# A minibinder against a DUF7674 domain-containing protein

A proline, with its rigid nonpolar ring, stood at the head of a lysine-rich helix in the target, a DUF7674 domain-containing protein. A neighboring helix mixed charged side chains with leucine and isoleucine.

Target sequence: METKVIKTIREWLPQVIHEQICDDYTALQSLAGYFLQHIHGDEDQQAMAIEAAQIVNILYLNGKLHDKNAIENEFLSIIANEETPKSLKKHLAFFPKELRQVYLKTIIEN

Starting binder, 74 residues: SEYLSEEAGLLVIAALKANAAGRYRELGRIASTLEEEEVDFLEERLLLLAGDPPRERRRVKRIMREALRRRGYI

Predicted starting complex, target first:
């Protein structure tokens, strides 16, 4: 049976869910890579990164503790590790408000 | 502008960490080295981290105001 995380990502961004992806951790890692791929692109590609962040925000707000921890560890932490001080202001604006708070905590804890 | 300078970005991160650790003198010292726009950015981020509690929000606002005053912005 497909998890809610995988089902939601597949419904909105099917290209993120490759055939080998069968658990939430791998799905969220793939989505983080998709975000990072598009955030450096043109305006249309950046809109795709924003969409990915909006999907994650929905999953975070509606998720149980497991879902919140998975998103923090497999999505936000991956992005935070690639963040530079120079780009922080711009990239933080790509996140919905609720995720911005969680993301800032992630940056502080690194 | 959409970007911070490398130096400003490092200082903002250091200020965020100082606040999380309760090192408010250090927070104020770092904020006093920033340009006005950078202090405004830092304040917005600190208020996001503080959430709703008015005591924490007032502390953040007081420290940022003092930093702006020391730089002559207010």
């Amino acid at each position: 049976m497909e998890t809610k995380v995988i089902k939601t990502i597949r419904e909105w961004l099917p290209q993120v869910i490759h055939e080998q992806i069968c658990d939430d951790y791998t799905a969220l890692q793939s989505l983080a890579g998709y975000f990072l791929q598009h955030i450096h692109g043109d305006e249309d590609q950046q809109a795709m990164a924003i969409e990915a962040a909006q999907i994650v925000n929905i999953l975070y707000l509606n998720g149980k503790l497991h879902d919140k921890n998975a998103i923090e560890n497999e999505f936000l932490s991956i992005i935070a590790n690639e963040e530079t001080p120079k780009s922080l202001k711009k990239h933080l604006a790509f996140f919905p408000k609720e995720l911005r708070q969680v993301y800032l905590k992630t940056i502080i804890e690194n | 502008s959409e970007y911070l300078s490398e130096e400003a970005g490092l200082l903002v991160i250091a200020a965020l960490k100082a606040n999380a650790a309760g090192r408010y003198r250090e927070l104020g010292r770092i904020a006093s080295t920033l340009e006005e726009e950078e202090v405004d950015f830092l304040e917005e981020r600190l208020l996001l981290l503080a959430g709703d509690p008015p005591r924490e929000r007032r502390r953040v606002k007081r420290i940022m105001r003092e930093a702006l005053r020391r730089r002559g912005y207010i």

Every structure came from a model and every effect on binding was predicted from those structures, so nothing was measured. Each variant was made by substituting binder residues in the best design so far.

## The binder's N-terminal loop and helices 1 and 3

Y3→D, in the N-terminal loop, came out behind the starting design in the prediction. An aromatic ring gave way to a short acid, but neither design could be placed reliably on the target, so no contact explained the loss.

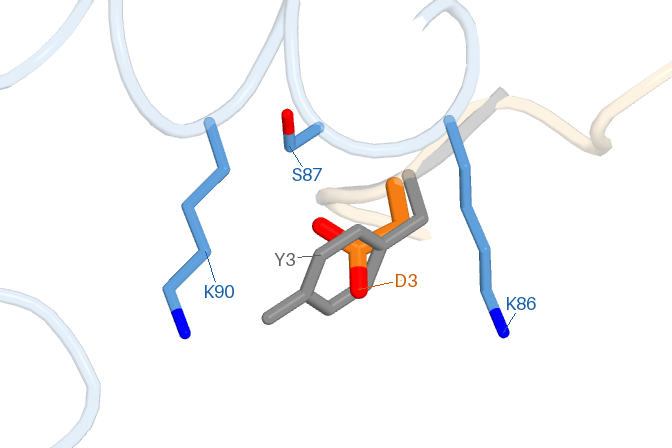
Y3→D near target K86, S87 and K90, with the old side chain gray, the new one orange and target residues blue. These views use one predicted model apiece and draw its polar contacts as dashes; the discussion ignores those that don't recur across predictions.

With L48→Y in helix 3, predicted affinity stayed about the same. The larger, aromatic side chain found no lasting partner on the target, and leucine was retained.

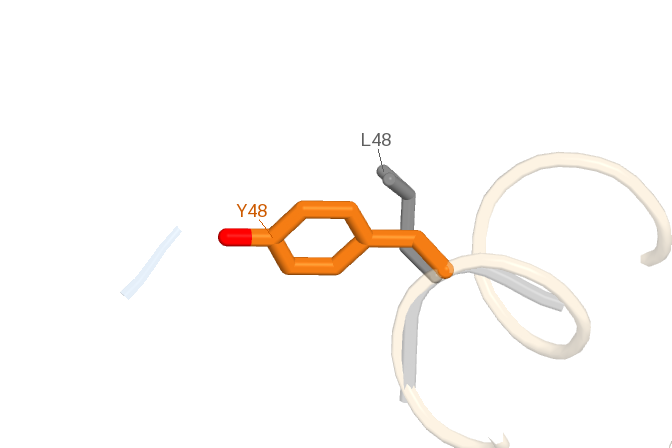
L48→Y, with the old binder superimposed on the new pose.

L48→Q was predicted to bind more weakly than the starting design. It put a neutral, polar amide at the same position, but the binder's placement was too uncertain to show why this mattered.

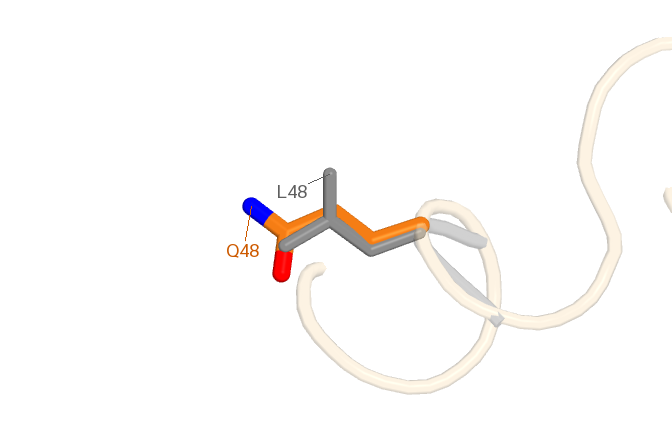
L48→Q, with the old binder overlaid on the new pose.

In helix 1, K17→M lowered predicted affinity. Methionine kept a long, flexible side chain while removing the positive charge. There was no dependable binding geometry to interpret.

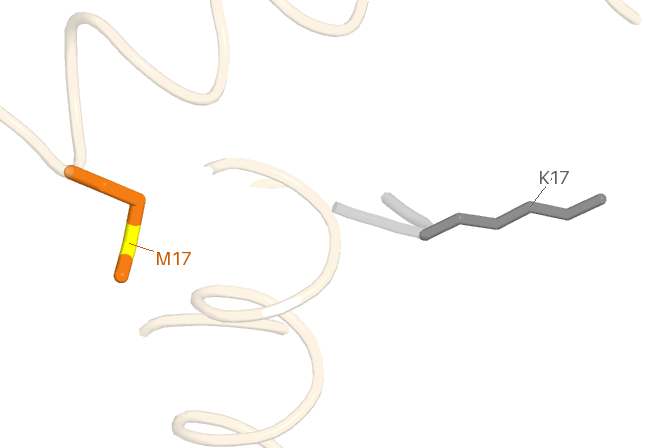
K17→M, with the old binder aligned to the new pose.

L49→I, in helix 3, was predicted to destabilize the complex. Isoleucine branches closer to the backbone and generally suits helices less well than leucine, which offered a possible reason, though no reliable contacts supported it.

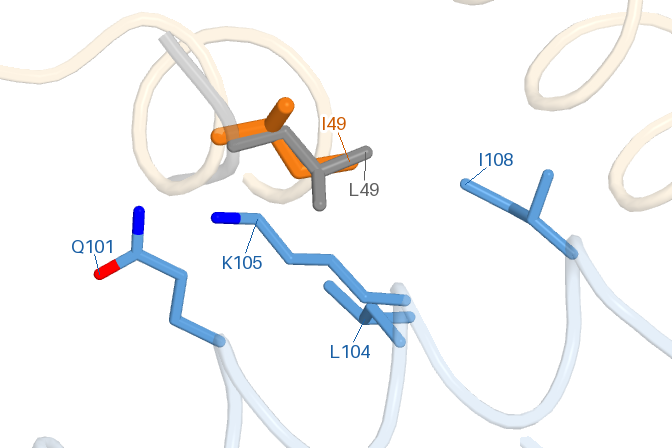
L49→I near target Q101, L104, K105 and I108.

Predicted affinity was also lower for F41→Q in helix 3. Exchanging a phenyl ring for an amide may have removed useful hydrophobic surface, although the model could not settle how this variant docked.

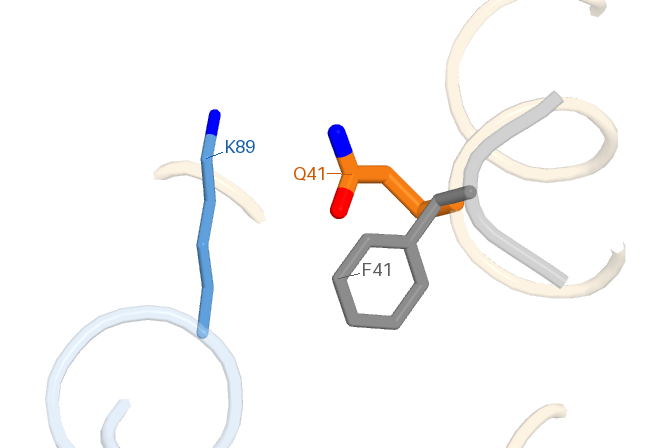
F41→Q beside target K89.

E2→P in the loop and L11→A in helix 1 together left the prediction essentially unchanged. One restricted the backbone and the other shortened a nonpolar side chain. The binding mode remained unresolved, and neither was kept.

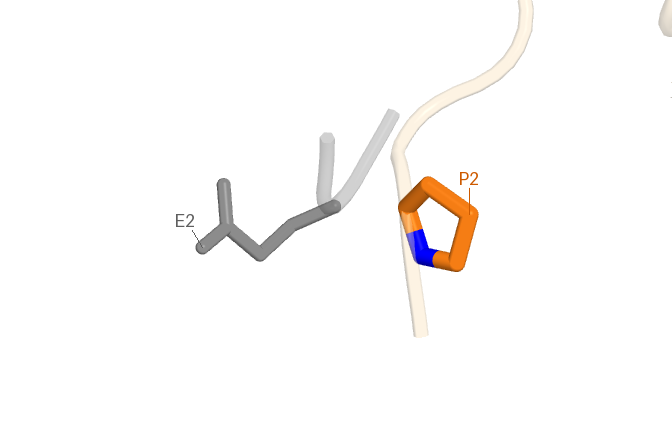
E2→P, with the old binder superimposed on the new pose.

S1→E, at the tip of the loop, came out behind in the prediction. It added a negative charge next to binder E2, but without a trustworthy placement the cause stayed unknown.

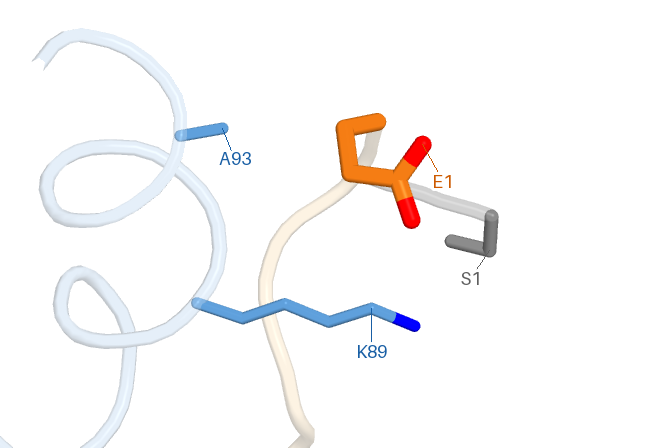
S1→E near target K89 and A93, with the old binder overlaid on the new pose.

L10→Y, in helix 1, made no clear difference to predicted affinity. The aromatic ring and its hydroxyl brought no well-defined docking, and the starting sequence remained the best design so far.

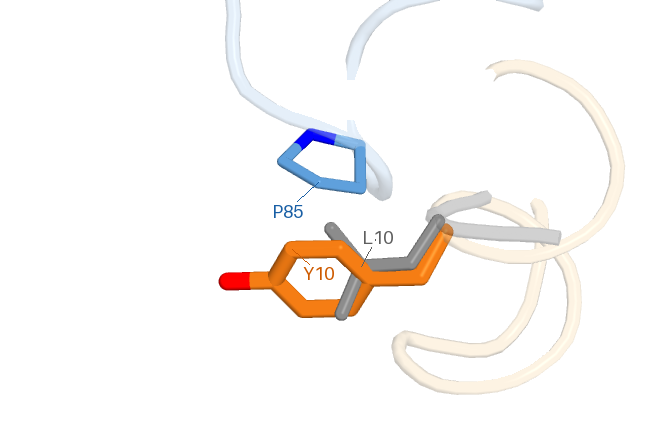
L10→Y beside target P85.

The variant pairing E2→D in the loop with V12→I in helix 1 was predicted to bind more tightly. Where the starting design had offered no interpretable contacts, binder D2 now lay against target K90, and their backbones shared a hydrogen bond. Binder I12 only grazed target L88.

A short acid plausibly suited the lysine-rich surroundings, but the substitutions arrived together, so neither could take the credit alone. Both were carried forward.

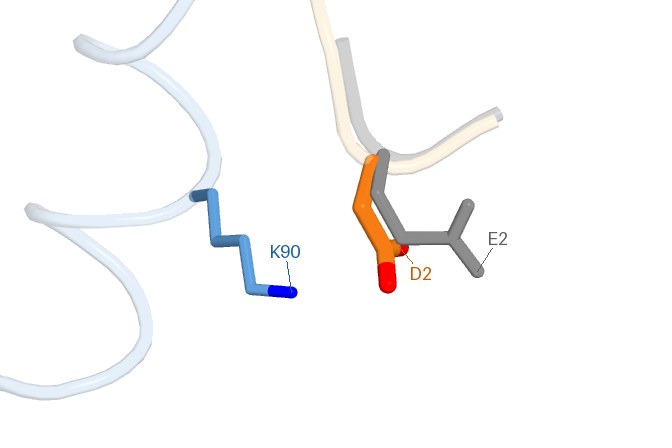
E2→D beside target K90.

## Helix 3 opposite target R100 and Q101

L48→E gave much higher predicted affinity and joined the best design so far. The leucine had rested against target R100 and Q101, with a hydrogen bond from its backbone to Q101. Glutamate preserved that bond and formed a salt bridge with target R100.

The likely advantage was a negative charge facing a positive patch. The neutral tyrosine and glutamine had not helped at this position, which fitted that reading, although they had been tried before E2→D and V12→I were present.

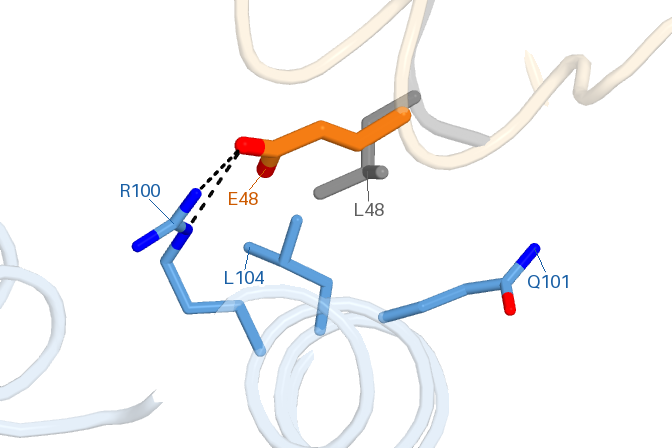
L48→E with target R100, Q101 and L104.

## The loop and helix 1 along target P85 to K90

G9→F and L16→I, both in helix 1, together lowered predicted affinity and were dropped. Binder G9 had scarcely reached target P85, whereas phenylalanine pressed against target E83, T84, P85 and L88. Binder position 16 touched target I108 with either side chain.

The binder's loop also shifted. Its Y3 moved from target K90 to K86, its L4 switched backbone partners from target K86 to P85, and its D2 lost the backbone bond to target K90. The bulky ring may have pushed the loop out of register, though its effect was not isolated. Extra packing in one place did not guarantee a better interface.

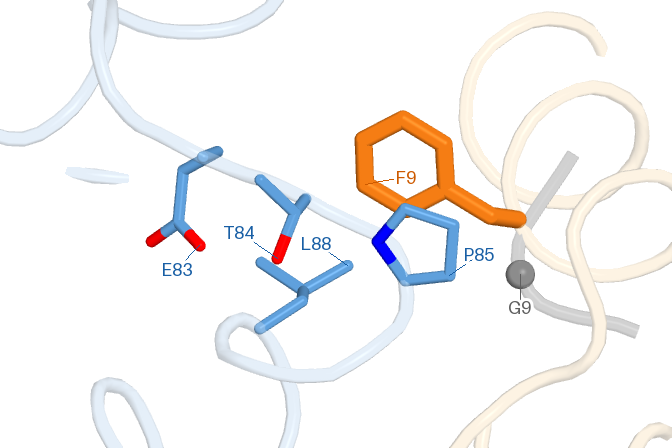
G9→F among target E83, T84, P85 and L88.

L4→Q, in the loop, was predicted to destabilize the complex severely, so leucine stayed. It had leaned on target K89 while its backbone hydrogen-bonded to that of target K86. Glutamine still reached K89, but the backbone bond disappeared, as did the one between binder D2 and target K90.

A side-chain substitution had thus undone main-chain contacts. The nonpolar leucine probably helped hold the loop in the shape those bonds required.

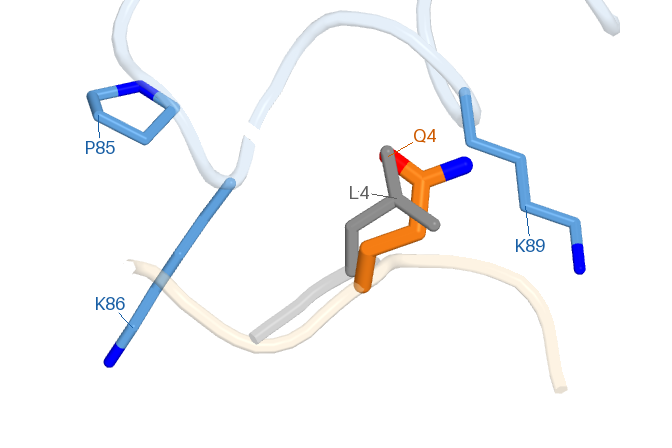
L4→Q with target P85, K86 and K89.

Combining Y3→P in the loop with G9→A in helix 1 put the variant far behind in the prediction, and neither was retained. Binder Y3 had lain against target K90, while proline made no persistent contact. Alanine met target P85 more fully than glycine had, and binder I13 gained contact with target I107.

The backbone bond to target K89 passed from binder S1 to D2, and the loop's main-chain bonds to target K86 and K90 were lost. Proline's constrained backbone, the missing aromatic ring or added bulk at binder position 9 could each have disturbed the loop.

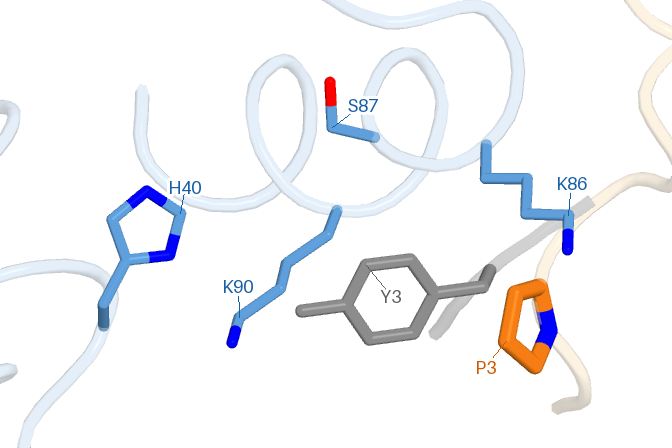
Y3→P near target H40, K86, S87 and K90.

## Helix 3 opposite target R100 and L104

With R45→A in helix 3, the binder was predicted to bind far more tightly, and this became the best design so far. Arginine had touched target L104 but held its positive charge near target R100. Alanine kept the L104 contact without the charge. Elsewhere, binder I13 settled against target P85 and I107, and binder A20 against target I108.

Relief of charge repulsion, perhaps with closer seating of the helices, was the likely explanation. The gain came even though binder E48 lost its salt bridge to target R100, so that particular pairing appeared dispensable.

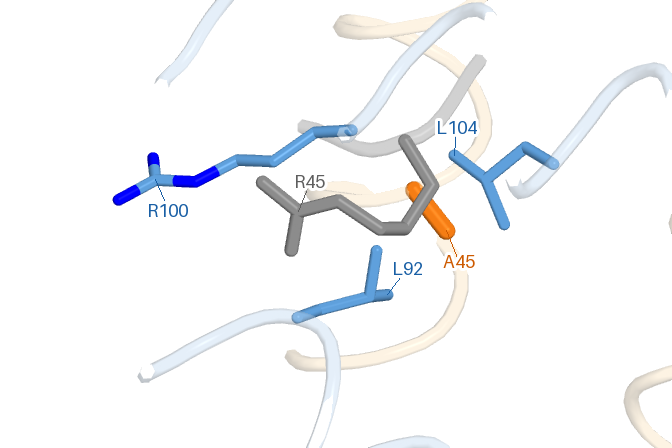
R45→A with target L92, R100 and L104.

## Helix 1 and the loop beside target P85 and K86

L10→R, in helix 1, came out about level in the prediction and was not adopted. Leucine had sat against target P85, which arginine only brushed. Binder E6 also lost contact with target P85 and K86, and binder E37 lost its salt bridge to target K89. The contacts did not explain why these losses cost so little, but the earlier tyrosine result also suggested a tolerant position.

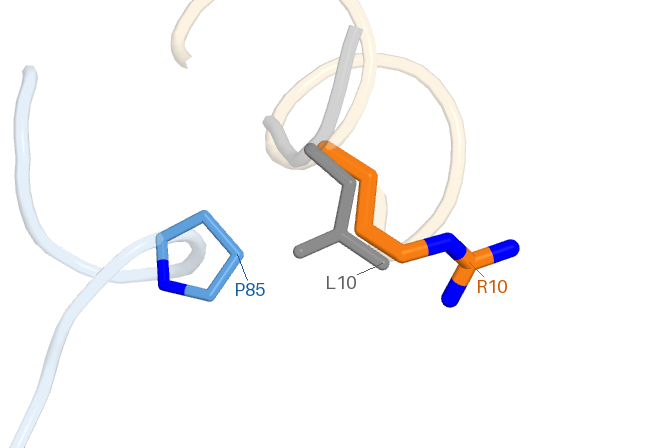
L10→R beside target P85.

For L4→A in the loop together with E6→V in helix 1, predicted affinity was much lower, and both were discarded. Alanine kept neither leucine's contact with target K89 nor its backbone bond to target K86. Valine only skimmed target P85 and K86, where glutamate had fitted closely.

Binder S1 also lost its backbone bond to target K89, and binder D2 lost its backbone bond and a salt bridge to target K90. The damage resembled that from L4→Q and again suggested that leucine anchored the loop, although E6→V may have contributed.

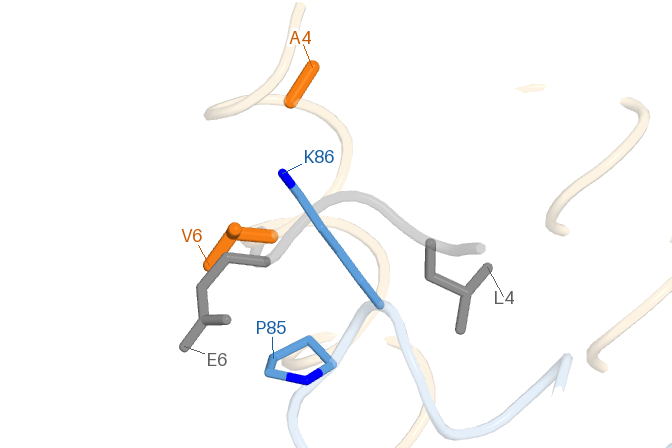
L4→A and E6→V near target P85 and K86, with the old binder aligned to the new pose.

## The whole interface

The best design overall carried E2→D, V12→I, R45→A and L48→E. It came out far ahead of the start in the prediction, and its interface was modelled with confidence.

Final sequence: SDYLSEEAGLLIIAALKANAAGRYRELGRIASTLEEEEVDFLEEALLELAGDPPRERRRVKRIMREALRRRGYI

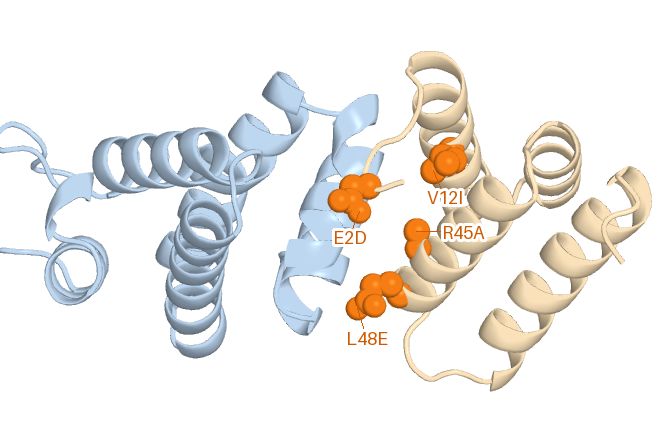
The final complex, with the target pale blue, the binder pale orange and side chains that differ from the start as orange spheres.

The predictions favored an N-terminal loop hydrogen-bonded through its backbone to target K86, K89 and K90. Within it, acidic binder D2 paired with target K90, aromatic binder Y3 met target H40, S87 and K90, and binder L4 appeared to steady the arrangement.

They also favored a largely nonpolar helical face. Binder F41 covered target L88, K89 and L92, binder L49 lay on target L104, K105 and I108, and binder I13, L16 and A20 lined target I107 or I108. Near target R100, the preferred binder residues were a small, uncharged A45 and an acidic E48, whose final salt bridge was with target K97. Binder E37 similarly complemented target K89.

The changes to avoid, on these predictions, were a positive charge at binder position 45, replacement of binder L4, and substitutions that pulled the loop out of register, possibly including added bulk at binder G9.